The target is bacterial ribosome-binding factor A: MSIRAEKVASTVKRLLAQHITDISREIKAGFATLTSVKMTSDLHLVKCYVSLFGKDTQPGLLLEELERRKHLFKHLIAKEMRLRTIPDFKFYYDDTLDQIDHIKDLINSSKTGNADLFNESSDK

The starting design is a minibinder of 69 residues: PSPYELAARAIASALEEGEFELAVRLYLAATKVMDARRLLRSYREIAERSDNPYIKQFLEIMEGRVASQ

This is the structural model for those sequences.
Amino acid sequence: MSIRAEKVASTVKRLLAQHITDISREIKAGFATLTSVKMTSDLHLVKCYVSLFGKDTQPGLLLEELERRKHLFKHLIAKEMRLRTIPDFKFYYDDTLDQIDHIKDLINSSKTGNADLFNESSDK
Amino acid sequence: PSPYELAARAIASALEEGEFELAVRLYLAATKVMDARRLLRSYREIAERSDNPYIKQFLEIMEGRVASQ
């Protein structure tokens, strides 16, 4: 990713992070975080990766709502940056936090059901 | 300050700064090595004195996770 694309991606992450968290709270999809933003080198597409934290999260609902609000995000970027062309946005779910949370559950289950966790039972 | 108070302050500080991913990662890391109920107790004291909506939302999530244990 070019230095210019990195600068745009960084600015997008700063500007959108709170809006995405707020939107997710409003529609009750969970506690959303904007985990990564990647800009194509031609500056035409911004890829936004989001995660959810909480009980009974709704990733599909969040992604649909973010797509509906694309024009809000384009407006925010246009106000902040002087871009020749306002990029399009795509939103993706990032399950990294879910994987971290899942690893904790595996560790806790081993401790509860098997005292030999640190003996590295091959079955767990 | 106890490890629970330090962890709770770190989570709340991240939320105040808009570092939402960091806050989640700090919580998940903390609960791997310390008791989640004690962490919640320390965090609740901070959240009760705060007007920050993200700190309050995070409290509700933590309470829900501890209650389901």
């Amino acid at each position: 990713m070019s230095i210019r694309a990195e600068k745009v991606a960084s600015t997008v992450k700063r500007l959108l992070a709170q809006h995405i968290t707020d939107i997710s709270r409003e529609i009750k999809a969970g506690f959303a975080t904007l985990t990564s933003v990647k800009m194509t080198s031609d500056l035409h597409l911004v890829k936004c990766y989001v995660s959810l934290f909480g009980k009974d999260t709704q990733p599909g609902l969040l992604l649909e709502e973010l797509e509906r609000r694309k024009h809000l995000f384009k407006h925010l970027i246009a106000k902040e940056m002087r871009l020749r062309t306002i990029p399009d946005f795509k939103f993706y779910y990032d399950d990294t936090l879910d994987q971290i949370d899942h690893i904790k559950d595996l560790i806790n289950s081993s401790k509860t059901g098997n005292a030999d966790l640190f003996n590295e039972s091959s079955d767990k | 300050p106890s490890p629970y108070e330090l962890a709770a302050r770190a989570i709340a500080s991240a939320l105040e700064e808009g570092e939402f991913e960091l806050a989640v990662r700090l919580y998940l890391a903390a609960t791997k090595v310390m008791d989640a109920r004690r962490l919640l107790r320390s965090y609740r004291e901070i959240a009760e004195r705060s007007d920050n909506p993200y700190i309050k939302q995070f409290l509700e999530i933590m309470e829900g996770r501890v209650a389901s244990q």

All structures and outcomes below are predictions from a structural model, plausible but untested by experiment.

What do E21S and V24P, both in the binder's second helix, do to the starting design?

Result: The modelled interface deteriorates. Glu21 lies against target Thr33 and Thr35, whereas the shorter serine reaches only Thr33. Pro24 keeps valine's contacts with target Phe31, Phe53 and Leu97, but proline lacks a backbone NH and may strain the helix. The starting design remains the working design, which only a better mutant replaces.

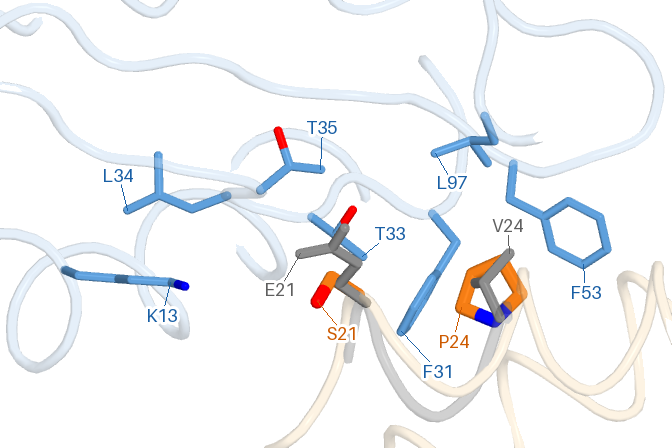
V24P and E21S near target Phe31, Thr33, Thr35, Phe53 and Leu97, with old side chains gray, new ones orange and target residues blue. In every panel, a dashed line is a polar contact in that particular model; the text goes by what most predictions agree on, which may be fewer bonds.

How does the neighboring pair F20A and E21L fare?

Result: This mutant scores below the working design. Phe20 spans target Gln18, Thr21, Phe31 and Thr33, and alanine retains only Phe31. Leu21 covers the same threonines as glutamate, so the lost ring is the likelier cause, although neither mutation is tested alone.

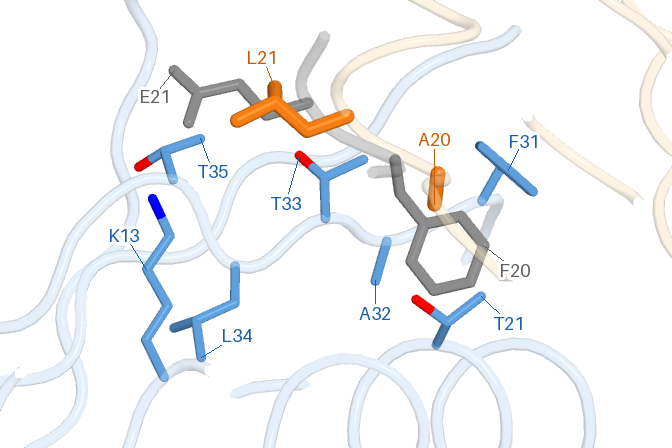
F20A and E21L beside target Thr21, Phe31, Thr33 and Thr35.

What happens with G18K, in the loop before the second helix, together with V24I?

Result: Predicted affinity increases. Gly18 has no stable partner, but lysine reaches target Gln18. Isoleucine keeps valine's hydrophobic partners and adds target Thr33, perhaps filling the space better. Binder Glu21 also gains a backbone hydrogen bond to Thr33, while Phe20 loses target Gln18 and Thr33. Both mutations enter the working design.

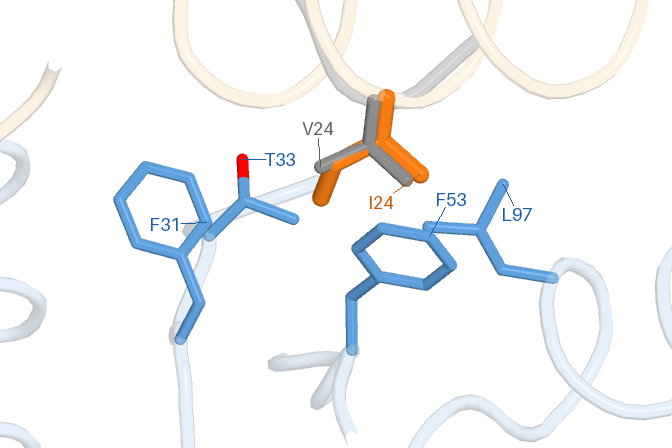
V24I among target Phe31, Thr33, Phe53 and Leu97.

What follows from combining E21N with F58Y, in the fourth helix?

Result: The modelled interface deteriorates sharply. Asn21 adds hydrogen bonds to target Thr33 and the Leu34 backbone, and Tyr58 meets target Phe31 and Phe53 as phenylalanine does. However, binder Arg25 loses target Leu97, and Leu28 loses target Ile100 and Asp101. The new bonds may not repay that lost packing, or the cost of placing a hydroxyl among aromatic rings.

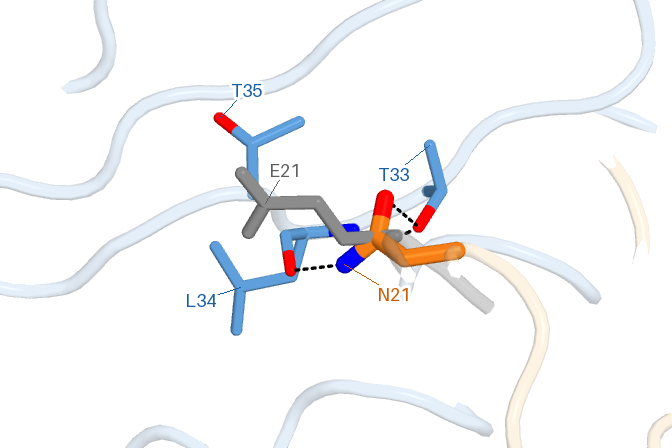
E21N beside target Thr33, Leu34 and Thr35.

What is the effect of R25Q and L28E in the second helix?

Result: Predicted affinity decreases greatly. Binder Arg25 rests against target Leu97, which glutamine fails to hold. Leu28 contacts target Phe53, Ile100 and Asp101; glutamate trades this for a salt bridge to target Lys104 while sitting near the like charge of Asp101. Repulsion and lost hydrophobic contact probably outweigh the bridge.

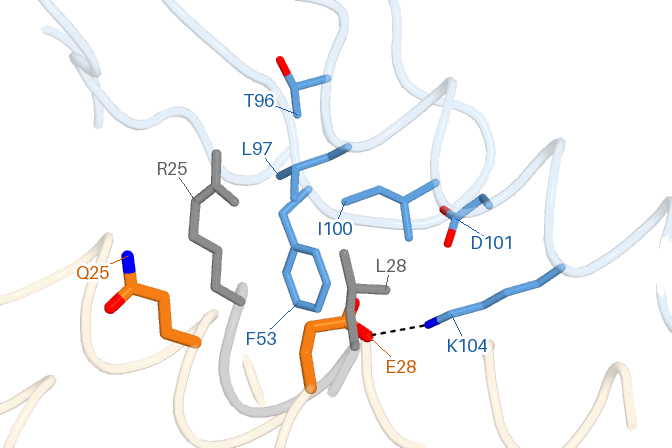
L28E and R25Q near target Phe53, Leu97, Ile100, Asp101 and Lys104.

How does the binder respond to F20Y and F58L?

Result: It scores below the working design. Tyr20 keeps target Thr21 and Phe31 and adds Gln18, but Leu58 holds only Phe53 where the ring also reaches Phe31. Binder Glu21 loses its backbone bond to target Thr33, and Tyr54 its hydrogen bond to target Gln18. Thinner coverage of Phe31 is one possible cause.

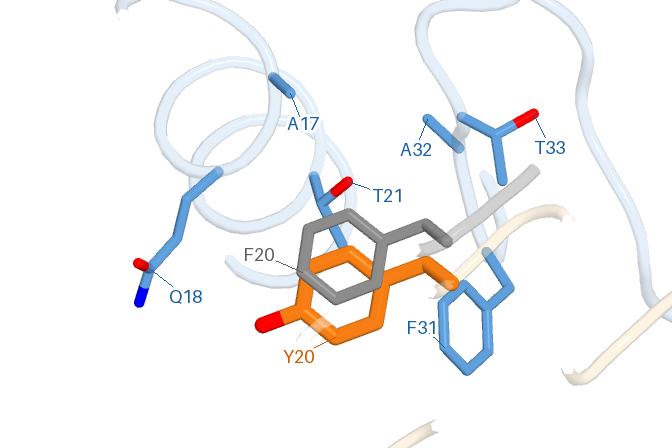
F20Y beside target Gln18, Thr21 and Phe31.

What comes of pairing I24Y with F58V?

Result: The mutant scores far below the working design, and the model cannot place it reliably. Binder Ile24 and Phe58 both normally touch target Phe31 and Phe53. Enlarging one and shrinking the other may spoil their shared fit, but no dependable new contacts are available to check this.

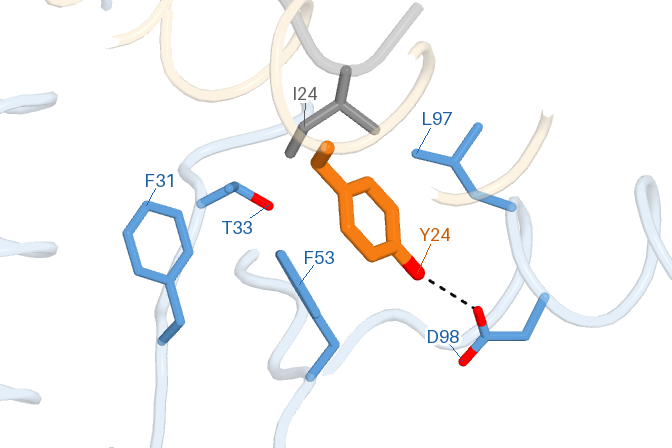
I24Y with target Phe31, Thr33, Phe53 and Leu97.

What does F20L do on its own?

Result: Predicted affinity decreases steeply. Leucine still touches target Thr21 and Phe31, yet binder Glu21 and Ile24 both lose target Thr33, and the backbone hydrogen bond goes too. This suggests that the phenylalanine ring helps seat its neighbors against the target strand, a job for which hydrophobicity alone is not enough.

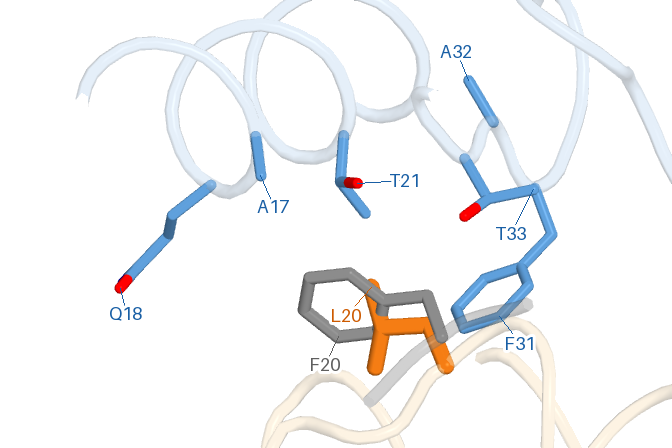
F20L near target Thr21, Phe31 and Thr33.

And T31Q alone, farther along the second helix?

Result: The modelled interface deteriorates severely, leaving no trustworthy binding arrangement. Binder Thr31 only grazes target Lys104 and Asn108 in the working design, so its contacts do not explain an effect this large.

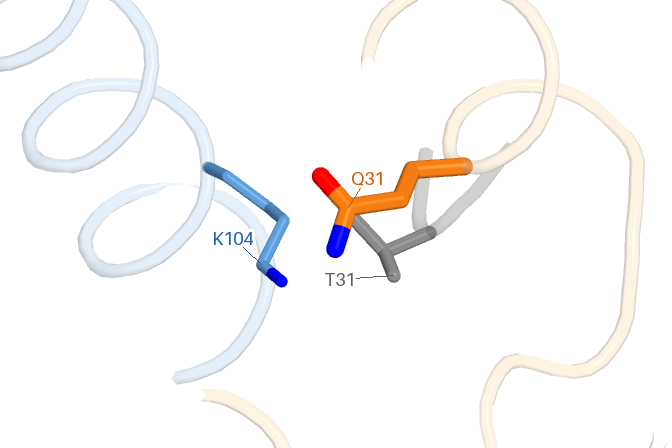
T31Q beside target Lys104.

What if methionine goes in at two sites, as E21M and L28M?

Result: The mutant falls far below the working design. Met21 keeps both target threonines and gains Leu97, but loses the backbone bond to Thr33. Met28 keeps target Phe53 and Ile100 without Asp101, and binder Arg25 loses Leu97. The flexible methionines may hold this helix in place less well.

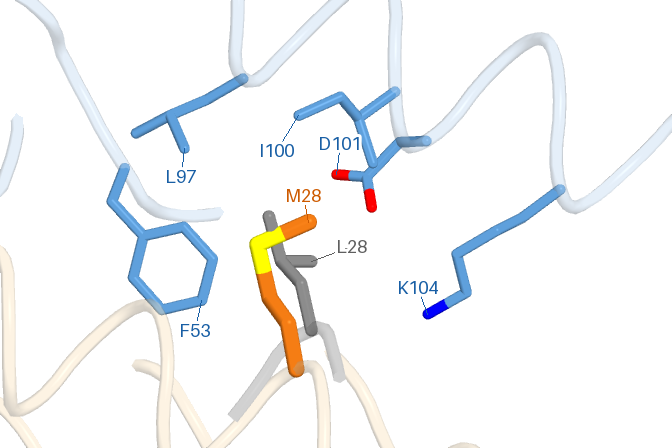
L28M among target Phe53, Leu97, Ile100 and Asp101.

How do I24L and K32Q, both in the second helix, affect the design?

Result: Predicted affinity decreases markedly. Leu24 retains target Phe53 and Leu97 but gives up Phe31 and Thr33, and binder Glu21 loses its backbone bond. Gln32 makes fuller contact with target Lys104 than lysine does. Since leucine and isoleucine are isomers, branching near the backbone may matter at position 24, though K32Q could share the blame.

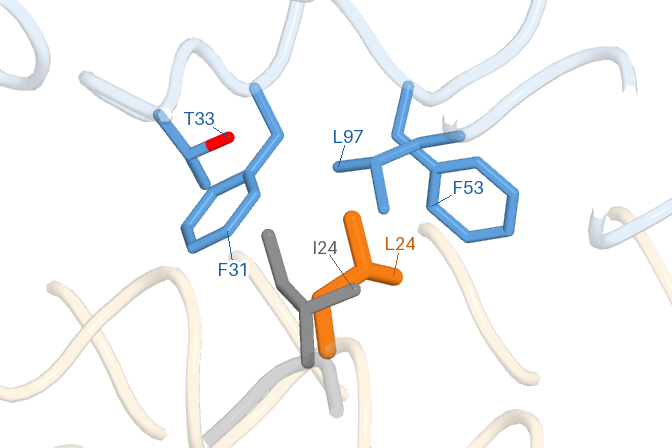
I24L among target Phe31, Thr33, Phe53 and Leu97.

What about K32R with Q57F, in the fourth helix?

Result: The modelled interface improves. Arg32, like lysine, only brushes target Lys104, now along with Asn108. Phe57 keeps glutamine's partners, target Arg25 and Phe31, and a flat ring plausibly suits both the arginine and the aromatic neighbor. Binder Ser68 gains target Lys55, while Tyr54 loses Phe31. The credit cannot be divided, and both mutations join the working design.

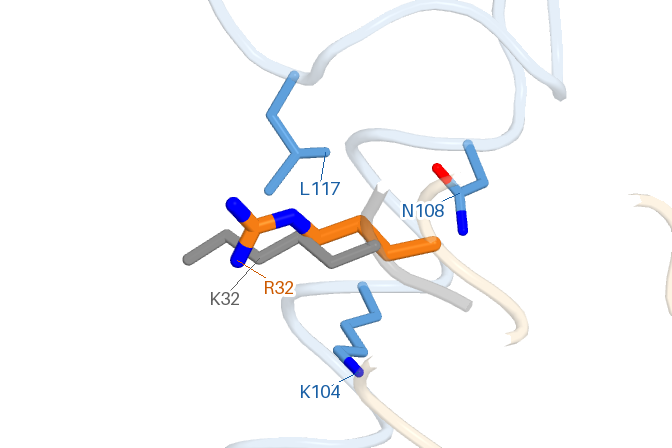
K32R near target Lys104 and Asn108.

Where do E21L and R32Y leave the design?

Result: The mutant scores below the working design. Leu21 preserves glutamate's contacts and adds target Leu97, while Tyr32 exchanges glancing contacts for target Ile107. Meanwhile binder Arg25 loses Leu97 and Leu28 loses target Asp101, so the new hydrophobic contacts seem to come at the expense of existing ones.

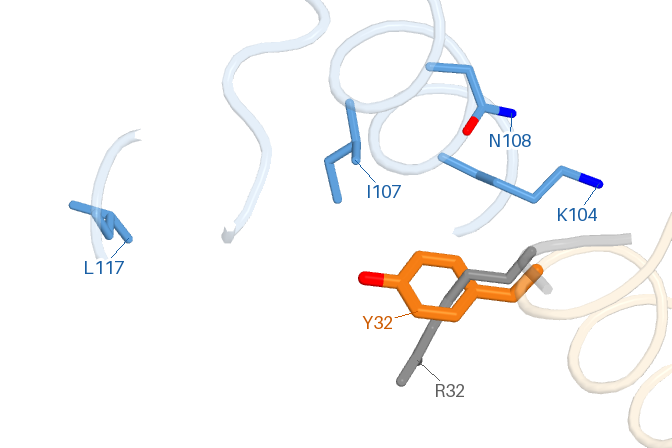
R32Y near target Lys104, Ile107 and Asn108.

What is the outcome of the adjacent mutations T31S and R32M?

Result: Predicted affinity decreases sharply, and the binder's placement becomes uncertain. Binder Thr31 has no steady partner in this model of the working design, and Arg32 only skims target Lys104 and Asn108. The contacts leave this loss unexplained.

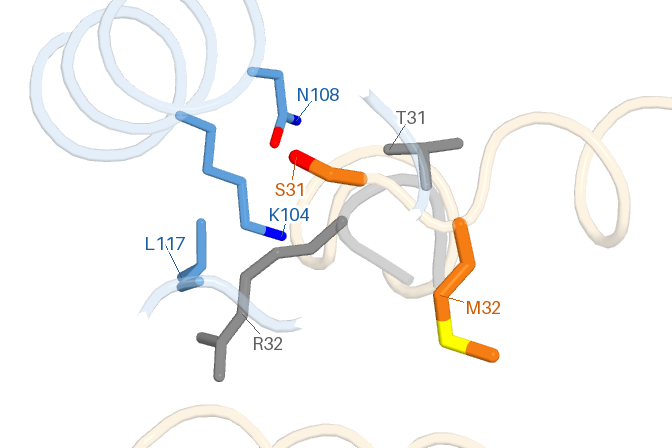
R32M and T31S near target Lys104 and Asn108, with the mutant laid onto the earlier design's pose.

How does E21G combined with R32K compare?

Result: It scores far below the working design. Gly21 loses the backbone bond and target Thr35, keeping just a trace of contact with Thr33, and Lys32 finds no stable partner. Binder Leu15 also loses target Phe31. Lysine occupied position 32 in earlier working designs, so suspicion falls on glycine, which removes a side chain and tends to loosen helices.

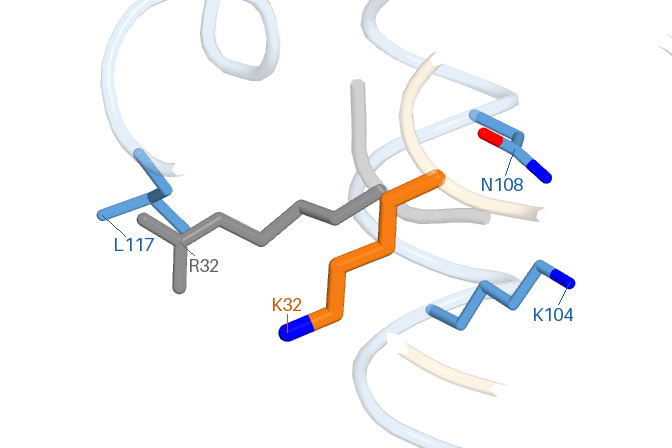
R32K near target Lys104 and Asn108.

What do L28D and R65I, in the second and fourth helices, bring?

Result: The modelled interface deteriorates greatly, and the binder shifts on the target. Of Leu28's partners, target Phe53, Ile100, Asp101 and Lys104, aspartate keeps only Ile100. Ile65 touches target Phe53 and Gly54 but cannot form arginine's salt bridge to Asp101. Adding an acid and removing a base near that aspartate is probably unfavorable.

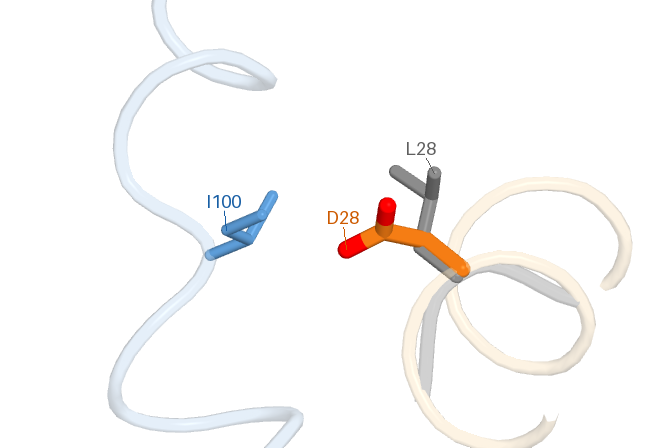
L28D beside target Ile100, with the old binder laid onto the new pose.

What does P53Y alone do in the fourth helix?

Result: Predicted affinity increases. Proline scarcely reaches target Arg25, whereas tyrosine lies against it and forms a hydrogen bond, plausibly because it offers both a broad ring and a polar tip. Binder Phe57 also gains target Thr21, and Arg65 gains target Gly54. The gain belongs to this mutation, which enters the working design.

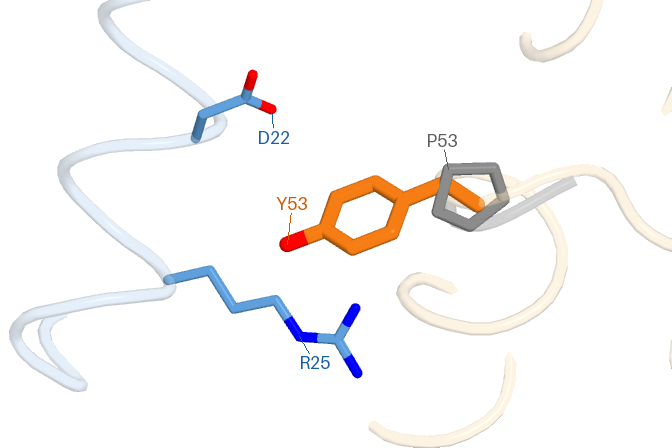
P53Y near target Asp22 and Arg25.

What happens when L15F, in the first helix, accompanies R25H?

Result: The mutant scores far below the working design, with no reliable docking position. Binder Leu15 normally touches target Phe31, and binder Arg25 touches target Leu97. Phenylalanine may crowd the first site, or histidine may fall short at the second, but neither idea can be confirmed.

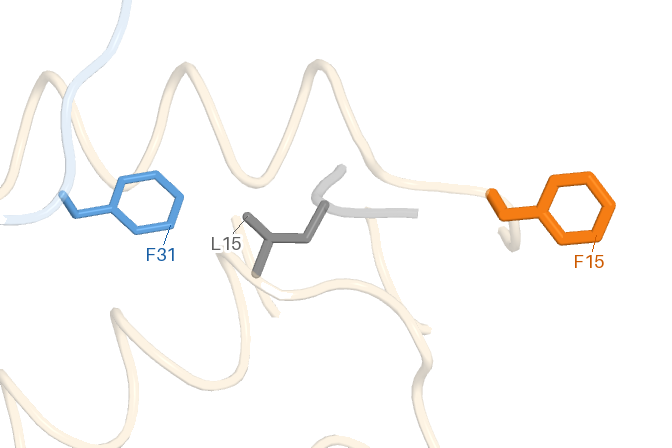
L15F beside target Phe31, with the mutant laid onto the earlier design's pose.

What is the effect of I24F with E60Y, in the fourth helix?

Result: The modelled interface deteriorates drastically, and the model settles on no convincing complex. Ile24 fits among target Phe31, Thr33, Phe53 and Leu97, where a ring may be too bulky, as with tyrosine earlier. E60Y also removes the charge behind a salt bridge to target Arg25, so either mutation could be responsible.

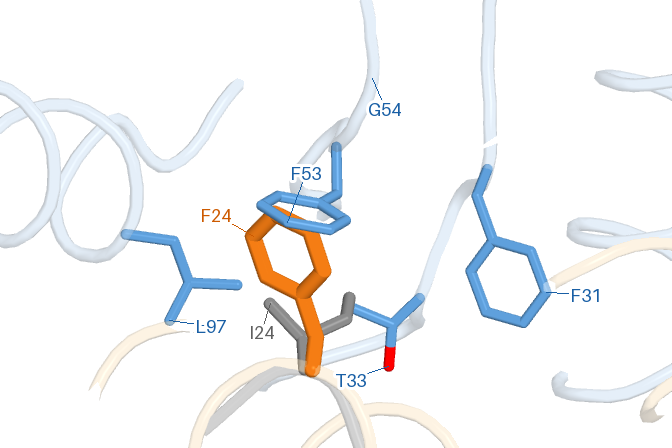
I24F among target Phe31, Thr33, Phe53 and Leu97, with the mutant laid onto the earlier design's pose.

The best design overall carries G18K, V24I, K32R, P53Y and Q57F, and scores far above the start, with a confidently predicted interface: PSPYELAARAIASALEEKEFELAIRLYLAATRVMDARRLLRSYREIAERSDNYYIKFFLEIMEGRVASQ

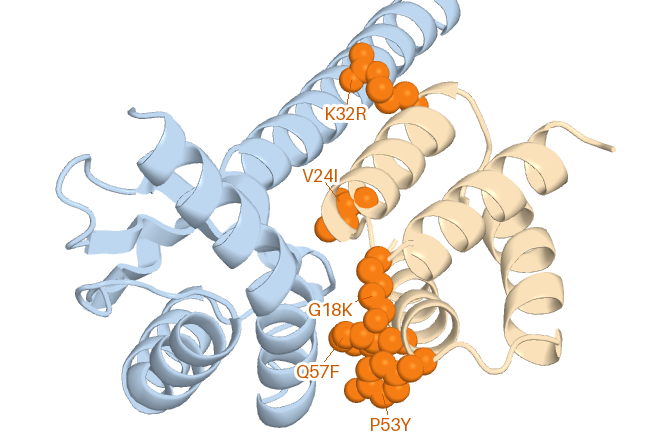
The final complex, with the target pale blue, the binder pale orange and side chains that differ from the start as orange spheres.

The predictions favor a binder that covers target Phe31 and Phe53 with closely fitted hydrophobic side chains. That means phenylalanine at binder positions 20 and 58, isoleucine at 24 and leucine at 28, supported by Leu15, Tyr27 and Ile61. Binder Glu21 lies along target Thr33 and Thr35, and binder Arg25 covers target Leu97.

Around this core, the predictions favor aromatic residues at binder positions 53 and 57, against target Arg25, with tyrosine at 53 supplying a hydrogen bond. Polar partners complete the rim: binder Lys18 for target Gln18, Tyr54 for Asp22, Glu60 for Arg25, Arg65 for Asp101 and Thr31 for Lys104.

They disfavor leucine at position 20 and glutamine at 31, each tested alone. Less certainly, because the mutations come in pairs, they argue against rings or leucine at 24, acids at 28, proline or glycine within the second helix, and replacing Glu21 or Phe58. Added contacts tend not to help when the existing packing is disturbed.